Nanobody design problems on a bacterial acylphosphatase

The target is acylphosphatase from a Bacteroidota bacterium, possibly a single domain of the protein: MSNNIEKKHVKIIVSGKVQGVGFRYQTYQEAIKLGIFGYVKNQLDRTVLIEVEGDAYKVDIFIEWCKHGTSFSRVDNIKIVDLPIENLDKFVIR

The starting nanobody, numbered sequentially along its chain: EVQLLESGGGLVQPGGSLRLSCAASGRTSSIRIMGWFRQAPGKGREFVATILWSIGSTYYGDSVKGRFTISRDNSKNTAYLQMNSLRAEDTAVYYCAAIVKLSPDFYGPDEYDYWGQGTQVTVSS

The predicted pose of the binder on its target:
């Protein structure tokens, strides 16, 4: 069974205790595990910016992962903006 | 531990509707995904629907798209399955299941950590 030919591309701005705690590396690992593409970077305002594109259900799992955070981070809020499909082909830490 | 209790099954005529409930208890804060599977006699468990607990995204098996709707009430730790336009082939035991460790493989039963006892749905004239 599959409903995954649909693609999703989003920008995610993550607020909380998310810099200096390994969050970007964990984000990279999660994206590689799911097979989704884009980047993660620290912002000057202490948020983390994530862009991801891939199969819609995998991107949704990634967003669910972001909302729950990791052992060493605390995610207080996320903001999500839909983006046009660009057919990205790698995930990098910036 | 998480315990799941289904309710709402029964006998219904073709074209009718039923609403199933799955009440979660125990360590419900660990729930990440809730889903429904069904099993007809002599068959394997078939994926019906799933809902991501925080963001509310929903996914459906091909055989039920457009007829069934999964939803949740986080305050009651309860998932629902609204089944409309029921057909004879929907006759099955319906199982609620939960994932506590996120996985994109939520279409398959092997990734679900906790299961309810099942509730019978019979669609017959």
């Amino acid at each position: 069974m599959s409903n995954n030919i649909e693609k999703k591309h989003v920008k995610i701005i993550v607020s909380g205790k998310v810099q200096g705690v390994g969050f970007r590396y964990q984000t990279y690992q999660e994206a590689i595990k799911l097979g989704i593409f884009g980047y993660v970077k620290n912002q000057l305002d202490r948020t983390v910016l994530i862009e991801v594109e891939g199969d819609a259900y995998k991107v949704d799992i990634f967003i669910e992962w972001c909302k729950h955070g990791t052992s060493f981070s605390r995610v207080d809020n996320i903001k999500i903006v839909d983006l046009p499909i660009e057919n990205l082909d790698k995930f990098v830490i910036r | 531990e998480v315990q799941l209790l289904e309710s709402g099954g029964g006998l219904v005529q073709p074209g009718g509707s039923l609403r199933l409930s799955c009440a979660a208890s125990g360590r419900t804060s660990s729930i990440r995904i809730m889903g429904w599977f069904r099993q007809a006699p002599g068959k394997g468990r078939e994926f019906v629907a799933t809902i991501l607990w925080s963001i509310g995204s929903t996914y459906y098996g091909d055989s039920v798209k457009g007829r069934f709707t999964i939803s949740r009430d986080n305050s009651k730790n309860t998932a629902y399955l609204q089944m409309n336009s029921l057909r004879a082939e929907d006759t099955a035991v319906y199982y609620c299941a939960a994932i506590v460790k996120l996985s994109p493989d939520f279409y398959g039963p092997d990734e679900y950590d906790y299961w309810g006892q099942g509730t019978q749905v019979t669609v017959s004239s």

All structures and shifts in binding here are computed, not measured.

Problem 1. With the starting nanobody as the reference, what does Ile55Thr/Tyr59Arg in CDR2 do? Solution. Computed binding drops sharply, and the candidate has no reliable placement. In the reference, Ile55 lies against target Asp60, Ile63 and Lys67, while Tyr59 rests on target Tyr57 and hydrogen-bonds to Asp60. Losing nonpolar surface at both positions may be the cause.

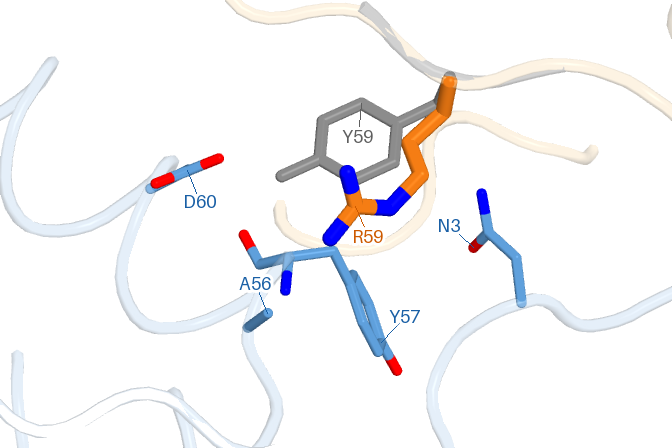
Tyr59Arg, overlaid on the reference pose near target Tyr57 and Asp60, with the old side chain gray, the new one orange and target residues blue. Only one of the repeated predictions is pictured each time, with dashes for its possible hydrogen bonds; some don't hold up in repeat predictions, and the text doesn't count them.

Problem 2. How does Leu52Lys/Phe106Met fare? Solution. It comes out far behind in the prediction, with no dependable pose. Leu52 in CDR2 and Phe106 in CDR3 both cover target Ile61, and also reach target Asp60 and Tyr57, respectively. A charged amine and a flexible thioether probably cover this hydrophobic spot less well.

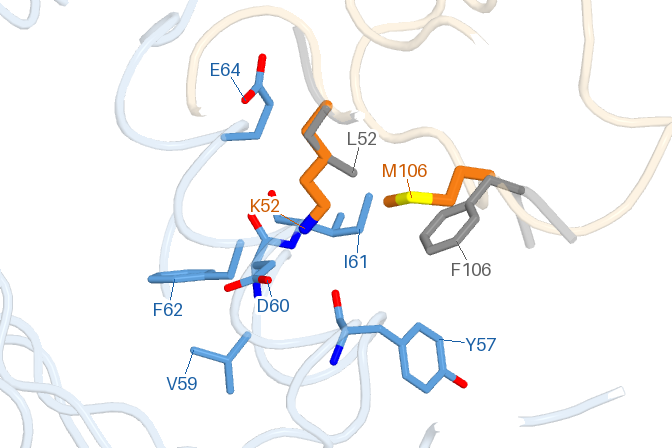
Leu52Lys/Phe106Met, overlaid on the reference pose by target Tyr57, Asp60 and Ile61.

Problem 3. What follows from Ser57Lys in CDR2 with Ser103Thr in CDR3? Solution. Computed binding goes up, and this candidate becomes the reference. Lys57 gives up the serine's hydrogen bond to target Asp60 but still lies against it, where opposite charges may help. Thr103 only grazes target Leu34 and Ile61. Binder Ser54 gains contact with target Lys67, while binder Ile55, Leu102 and Pro104 each lose a contact, so the source of the gain is uncertain.

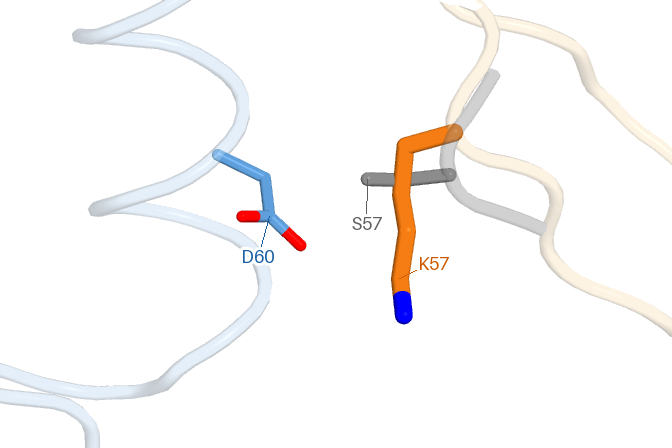
Ser57Lys beside target Asp60.

Problem 4. Does Leu52Phe/Ser54Ala in CDR2 alter binding? Solution. The pair is predicted to improve binding and is carried into the reference. Phe52 touches target Ile61 as well as Asp60 and Glu64, which the leucine was already contacting. Ala54 loses a side-chain hydrogen bond to Glu64 but keeps the backbone one and its contact with target Lys67. Binder Leu102 also regains Glu64. Closer nonpolar packing is a plausible reason, though neither change is tested alone.

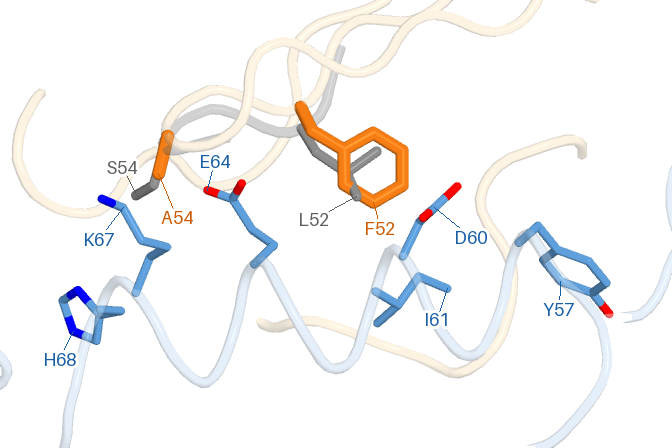
Leu52Phe/Ser54Ala with target Asp60, Ile61, Glu64 and Lys67.

Problem 5. What is the effect of Asp105Tyr/Tyr107Lys in CDR3? Solution. Computed binding goes down. Binder Asp105 only brushes target Tyr57 and Ile61, and binder Tyr107 leans on Tyr57. Neither replacement keeps a lasting contact, so the new ring does not take over from the old one. Which change costs more is unclear.

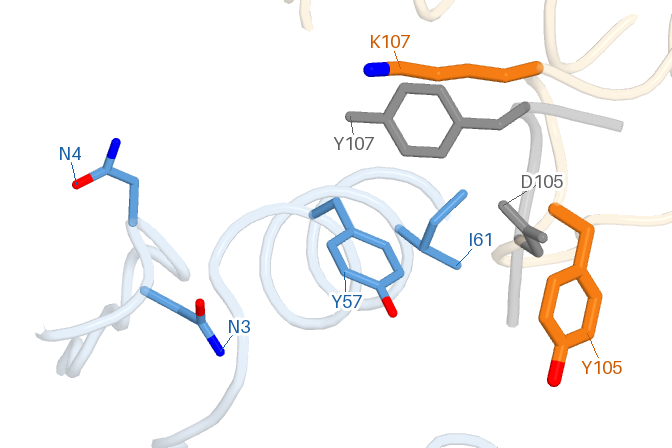
Asp105Tyr/Tyr107Lys near target Tyr57 and Ile61.

Problem 6. Where does Phe52Ile/Ile55His place the nanobody relative to the reference? Solution. It falls far behind in the prediction and finds no convincing pose. Phe52 spans target Asp60, Ile61 and Glu64, and Ile55 covers target Asp60, Ile63 and Lys67. A beta-branched isoleucine and a polar imidazole may each fit these helical surfaces poorly.

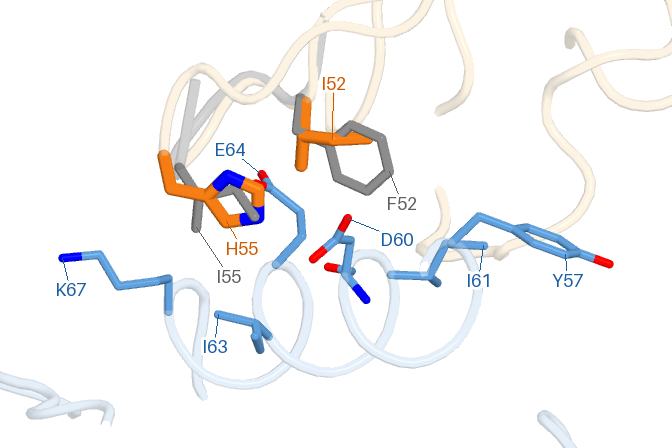
Phe52Ile/Ile55His, overlaid on the reference pose by target Asp60, Ile61, Ile63 and Glu64.

Problem 7. What happens with Tyr107Thr/Gly108Lys in CDR3? Solution. This candidate comes out ahead in the prediction and becomes the reference. Thr107 gives up the tyrosine's contact with target Tyr57, and position 108 has no persistent contact before or after. Binder Pro104, however, now settles against Tyr57. The benefit may be indirect, through the shape of the loop.

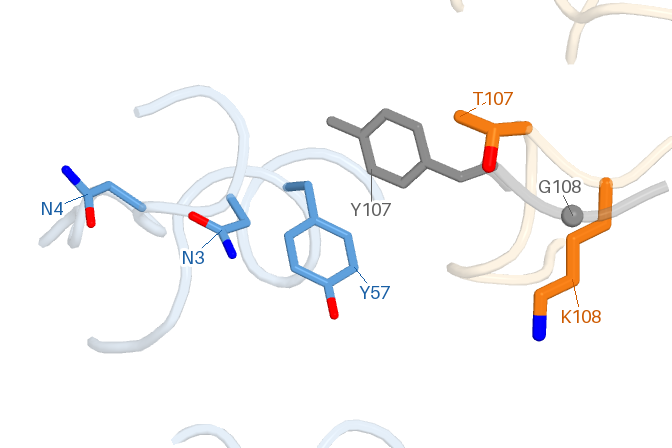
Tyr107Thr/Gly108Lys near target Asn3, Asn4 and Tyr57.

Problem 8. How does Trp53Arg/Ile55His in CDR2 compare? Solution. It is predicted to impair binding severely. Position 53 only skims target Glu64 with either residue. Where Ile55 rests on target Ile63, His55 also reaches Asp60, Glu64 and Lys67 and hydrogen-bonds to the Asp60 backbone. The added contacts do not explain the loss, but partly burying a polar ring or removing the tryptophan's support for the loop might.

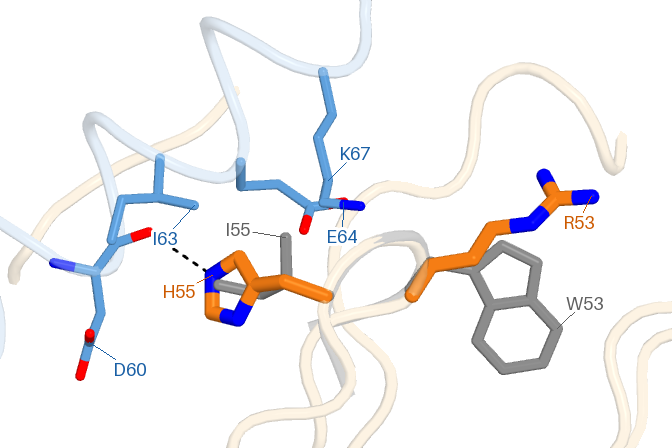
Trp53Arg/Ile55His with target Asp60, Ile63, Glu64 and Lys67.

Problem 9. What does Phe52Leu with Glu111Lys in CDR3 do? Solution. Computed binding stays about level, and the reference is kept. Leu52 contacts target Asp60, Ile61 and Glu64, just as the phenylalanine does, and binder Tyr59 adds packing against Asp60. Position 111 stays clear of the target with either charge. An aromatic ring seems unnecessary at 52.

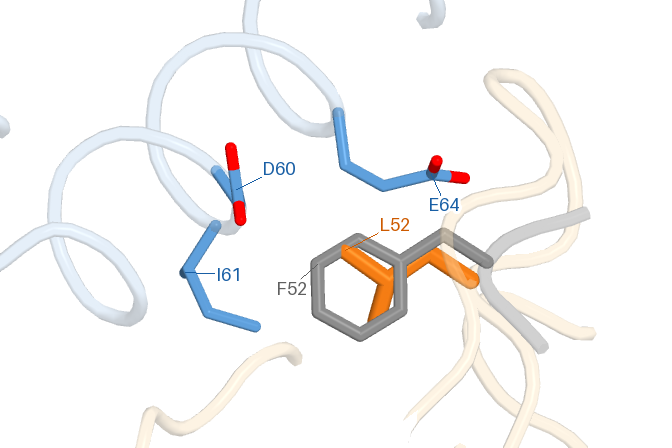
Phe52Leu beside target Asp60, Ile61 and Glu64.

Problem 10. And if the pair is Phe52Leu/Asp105Glu? Solution. The prediction is again essentially unchanged, so the reference stands. Leu52 keeps the same partners, binder Ile55 picks up target Asp60, and neither acid at 105 holds a contact. Leucine and phenylalanine look interchangeable here, hinting that Ser54Ala mattered in candidate 4.

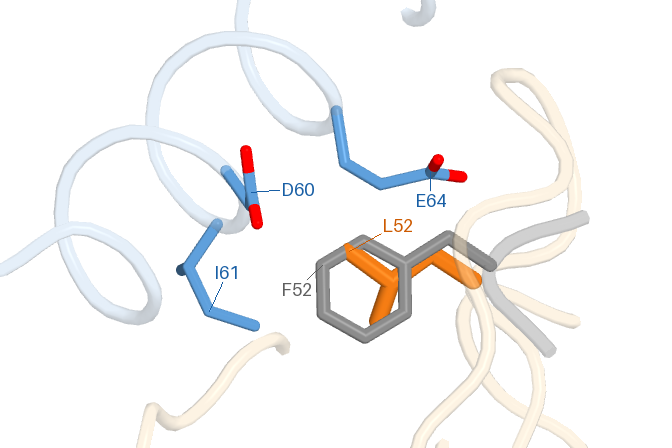
Phe52Leu against target Asp60, Ile61 and Glu64.

Problem 11. What results from Phe52His/Tyr59Arg? Solution. Computed binding falls steeply, with no trustworthy pose. Histidine puts a polar ring where Phe52 covers target Ile61. Arginine could in principle pair with target Asp60, but it displaces a tyrosine that both hydrogen-bonds to that acid and rests on target Tyr57. Both candidates carrying Arg59 fare badly, each with a second change.

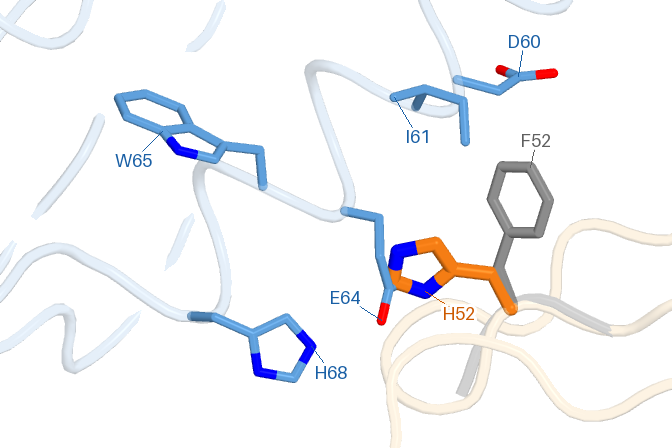
Phe52His, overlaid on the reference pose by target Asp60, Ile61 and Glu64.

Problem 12. How does the nanobody respond to Ile55Phe/Thr103Arg? Solution. It comes out far behind in the prediction. Phe55 extends the isoleucine's contact with target Ile63 to Asp60 and Glu64, while position 103 still only grazes target Ile61. Binder Pro104 loses both target Leu34 and Tyr57. Either larger side chain could be pushing CDR3 off its seat.

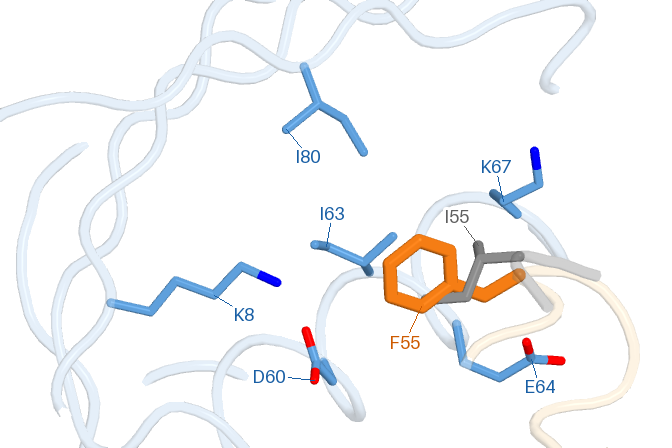
Ile55Phe with target Asp60, Ile63 and Glu64.

Problem 13. What about Arg32Tyr in CDR1 with Leu102Asp in CDR3? Solution. Computed binding goes down heavily. Tyr32 lies against target Glu64, Trp65 and His68 but lacks the arginine's hydrogen bond to His68. Leu102 covers Glu64 and Trp65, whereas Asp102 forms a salt bridge with target Lys33, close to the like charge of target Glu30. Binder Pro104 loses its packing and Phe106 leaves target Ile61. New contacts elsewhere apparently cannot replace these hydrophobic ones.

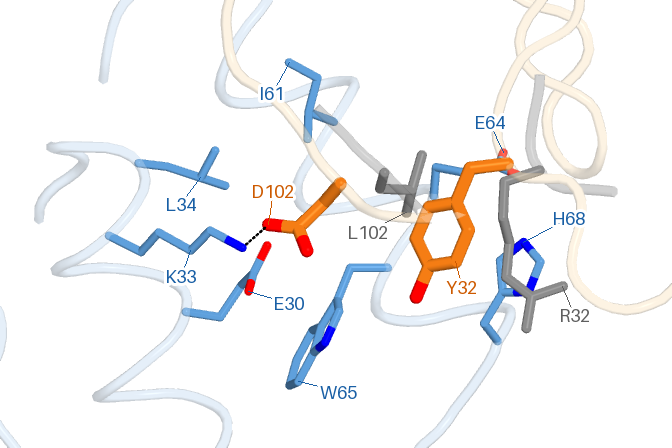
Arg32Tyr/Leu102Asp with target Glu30, Lys33, Trp65 and His68.

Problem 14. What is expected of Ile55Phe/Thr103Ile? Solution. The pair is predicted to impair binding greatly. Phe55 spreads over target Asp60, Ile63, Glu64 and Lys67, Ile103 makes only the threonine's faint contact with target Ile61, and binder Pro104 leaves target Tyr57. A similar loss with two very different residues at 103 points toward Phe55, without proving it responsible.

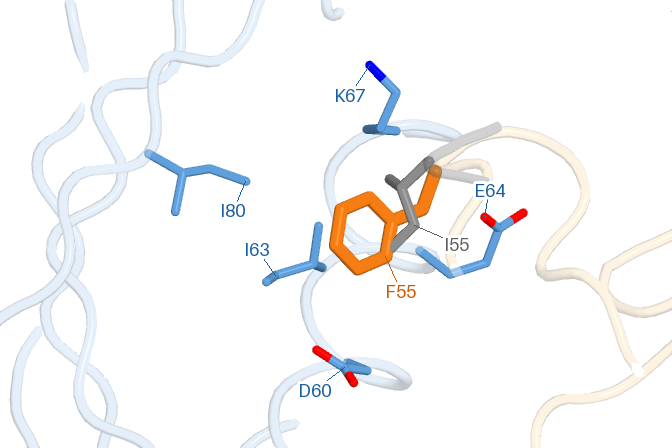
Ile55Phe among target Asp60, Ile63, Glu64 and Lys67.

Problem 15. What does Phe52Thr/Leu102Thr do? Solution. A large drop in computed binding follows. Thr52 loses the phenylalanine's packing and only brushes target Glu64. Thr102 leaves Glu64 and Trp65 for target Glu30, Lys33 and Leu34, hydrogen-bonding to Glu30. Binder Pro104 loses its packing and Arg32 its hydrogen bond. The threonines are probably too short and polar to hold the original arrangement.

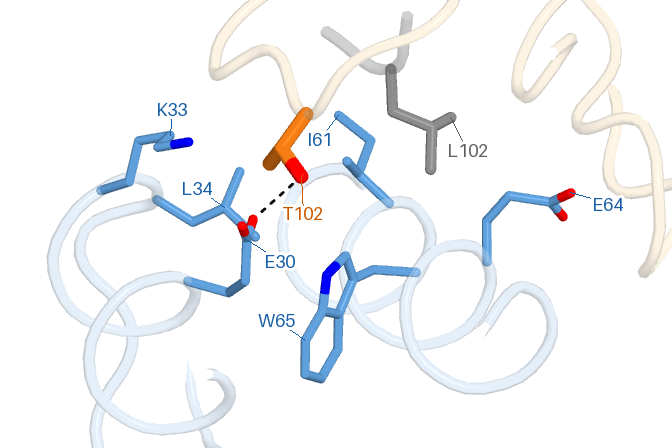
Leu102Thr near target Glu30, Lys33, Leu34 and Trp65.

Problem 16. How does Arg32Asn/Ala54Asn perform? Solution. The prediction puts it far behind the reference. Asn32 keeps a hydrogen bond to target His68 and also touches Glu64. Asn54 adds hydrogen bonds to both, although it loses the alanine's packing on His68. The contacts give no clear explanation. Stripping water from the amides, or losing a positive charge near Glu64, may outweigh the new bonds.

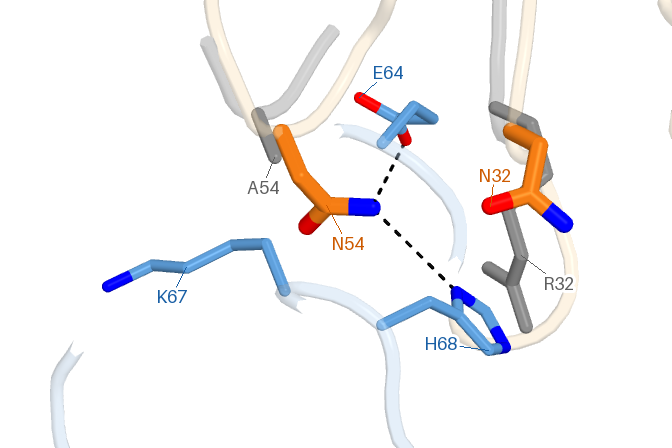
Arg32Asn/Ala54Asn with target Glu64, Lys67 and His68.

Problem 17. What comes of Arg32Ala/Phe106Glu? Solution. Computed binding plunges, and the pose is unreliable. Alanine cannot supply the arginine's hydrogen bond to target His68. Glutamate puts a charge where Phe106 covers target Tyr57 and Ile61, on a face that already carries acids. Either could account for the result.

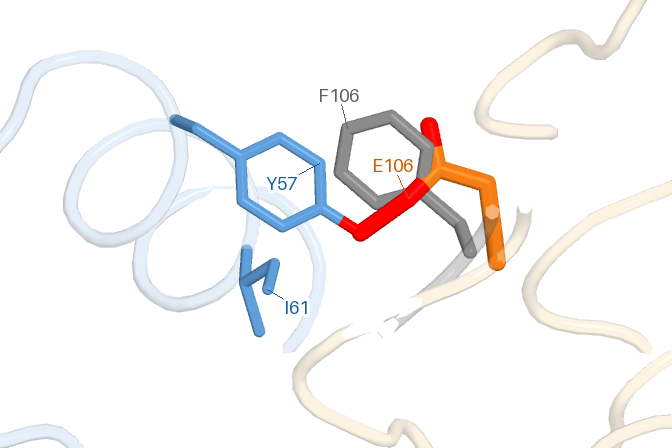
Phe106Glu beside target Tyr57 and Ile61.

Problem 18. Does Phe52Leu/Ala54Gly shift the prediction? Solution. Yes, computed binding goes down. Leu52 keeps the phenylalanine's contacts. Gly54 makes backbone hydrogen bonds to target Glu64 and Lys67 but loses the alanine's packing on Lys67 and His68. Since Leu52 is tolerated in candidates 9 and 10, the likelier cause is glycine, through its missing methyl group or greater flexibility.

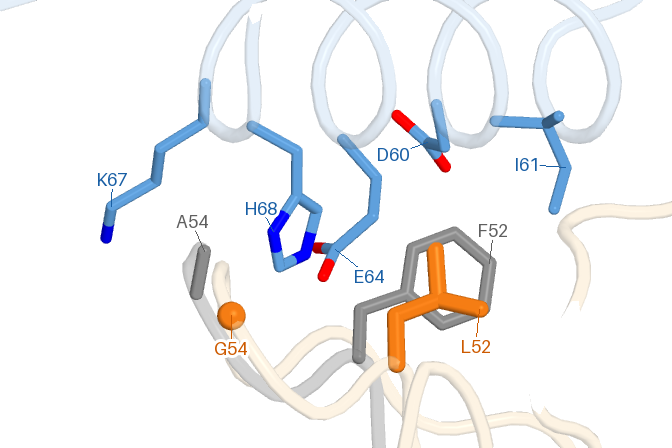
Phe52Leu/Ala54Gly with target Ile61, Glu64, Lys67 and His68.

Problem 19. What is the effect of Trp53Phe/Leu102Tyr? Solution. It is predicted to impair binding substantially. Phe53 gains a backbone hydrogen bond to target Glu64, which the tryptophan only skims. Tyr102 keeps the leucine's contacts with target Glu64 and Trp65 and adds His68. These contacts do not account for the loss, though the tyrosine may be too bulky, or Trp53 may help shape CDR2.

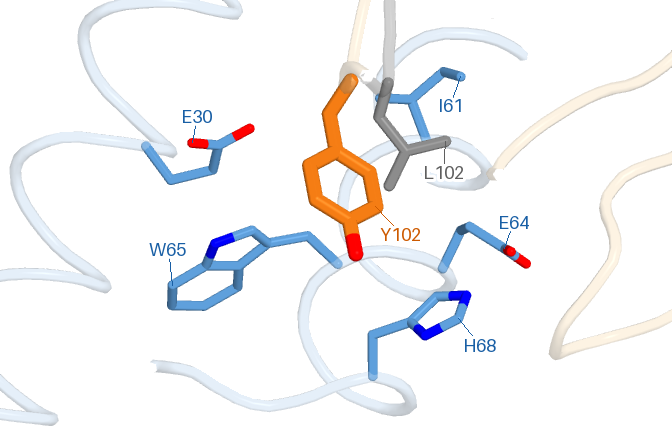
Leu102Tyr with target Glu64, Trp65 and His68.

The best design is candidate 7, which carries Leu52Phe/Ser54Ala/Ser57Lys/Ser103Thr/Tyr107Thr/Gly108Lys. It comes out far ahead of the start in the prediction, with a confidently modelled interface.

Its sequence: EVQLLESGGGLVQPGGSLRLSCAASGRTSSIRIMGWFRQAPGKGREFVATIFWAIGKTYYGDSVKGRFTISRDNSKNTAYLQMNSLRAEDTAVYYCAAIVKLTPDFTKPDEYDYWGQGTQVTVSS

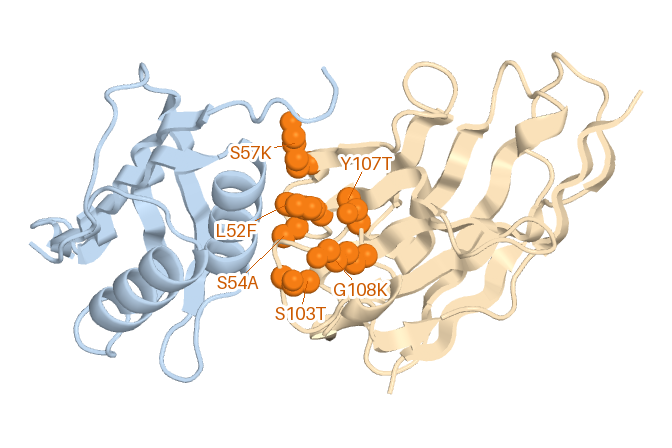
The final complex, with the target pale blue, the binder pale orange and the side chains that differ from the start as orange spheres.

Against this target, the predictions favor close nonpolar packing on the helical surface formed by Leu34 and the stretch from Tyr57 to His68. In CDR2, they favor phenylalanine or leucine at 52 over target Ile61, a small alanine at 54 against target Lys67 and His68, and isoleucine at 55 on target Ile63. The backbones of 54 and 55 both hydrogen-bond to target Glu64. Target Asp60 is met by binder Lys57 and by the hydrogen bond of binder Tyr59, whose ring rests on target Tyr57.

In CDR3, the favored residues are Leu102 on target Glu64 and Trp65, Pro104 on target Leu34 and Tyr57, and Phe106 on target Tyr57 and Ile61. In CDR1, Arg32 hydrogen-bonds to target His68. Binder positions 105, 107, 108 and 111 make no lasting contact in this design and appear to allow more variation.

The predictions disfavor charged or polar replacements at binder positions 52, 102 and 106, isoleucine at 52, rings or threonine at 55, tyrosine at 102, glycine or asparagine at 54, and replacing Arg32, Trp53 or Tyr59. Because every change comes paired with another, these preferences are inferences. Extra contacts and hydrogen bonds alone do not raise computed binding, and several candidates that add them fall far behind.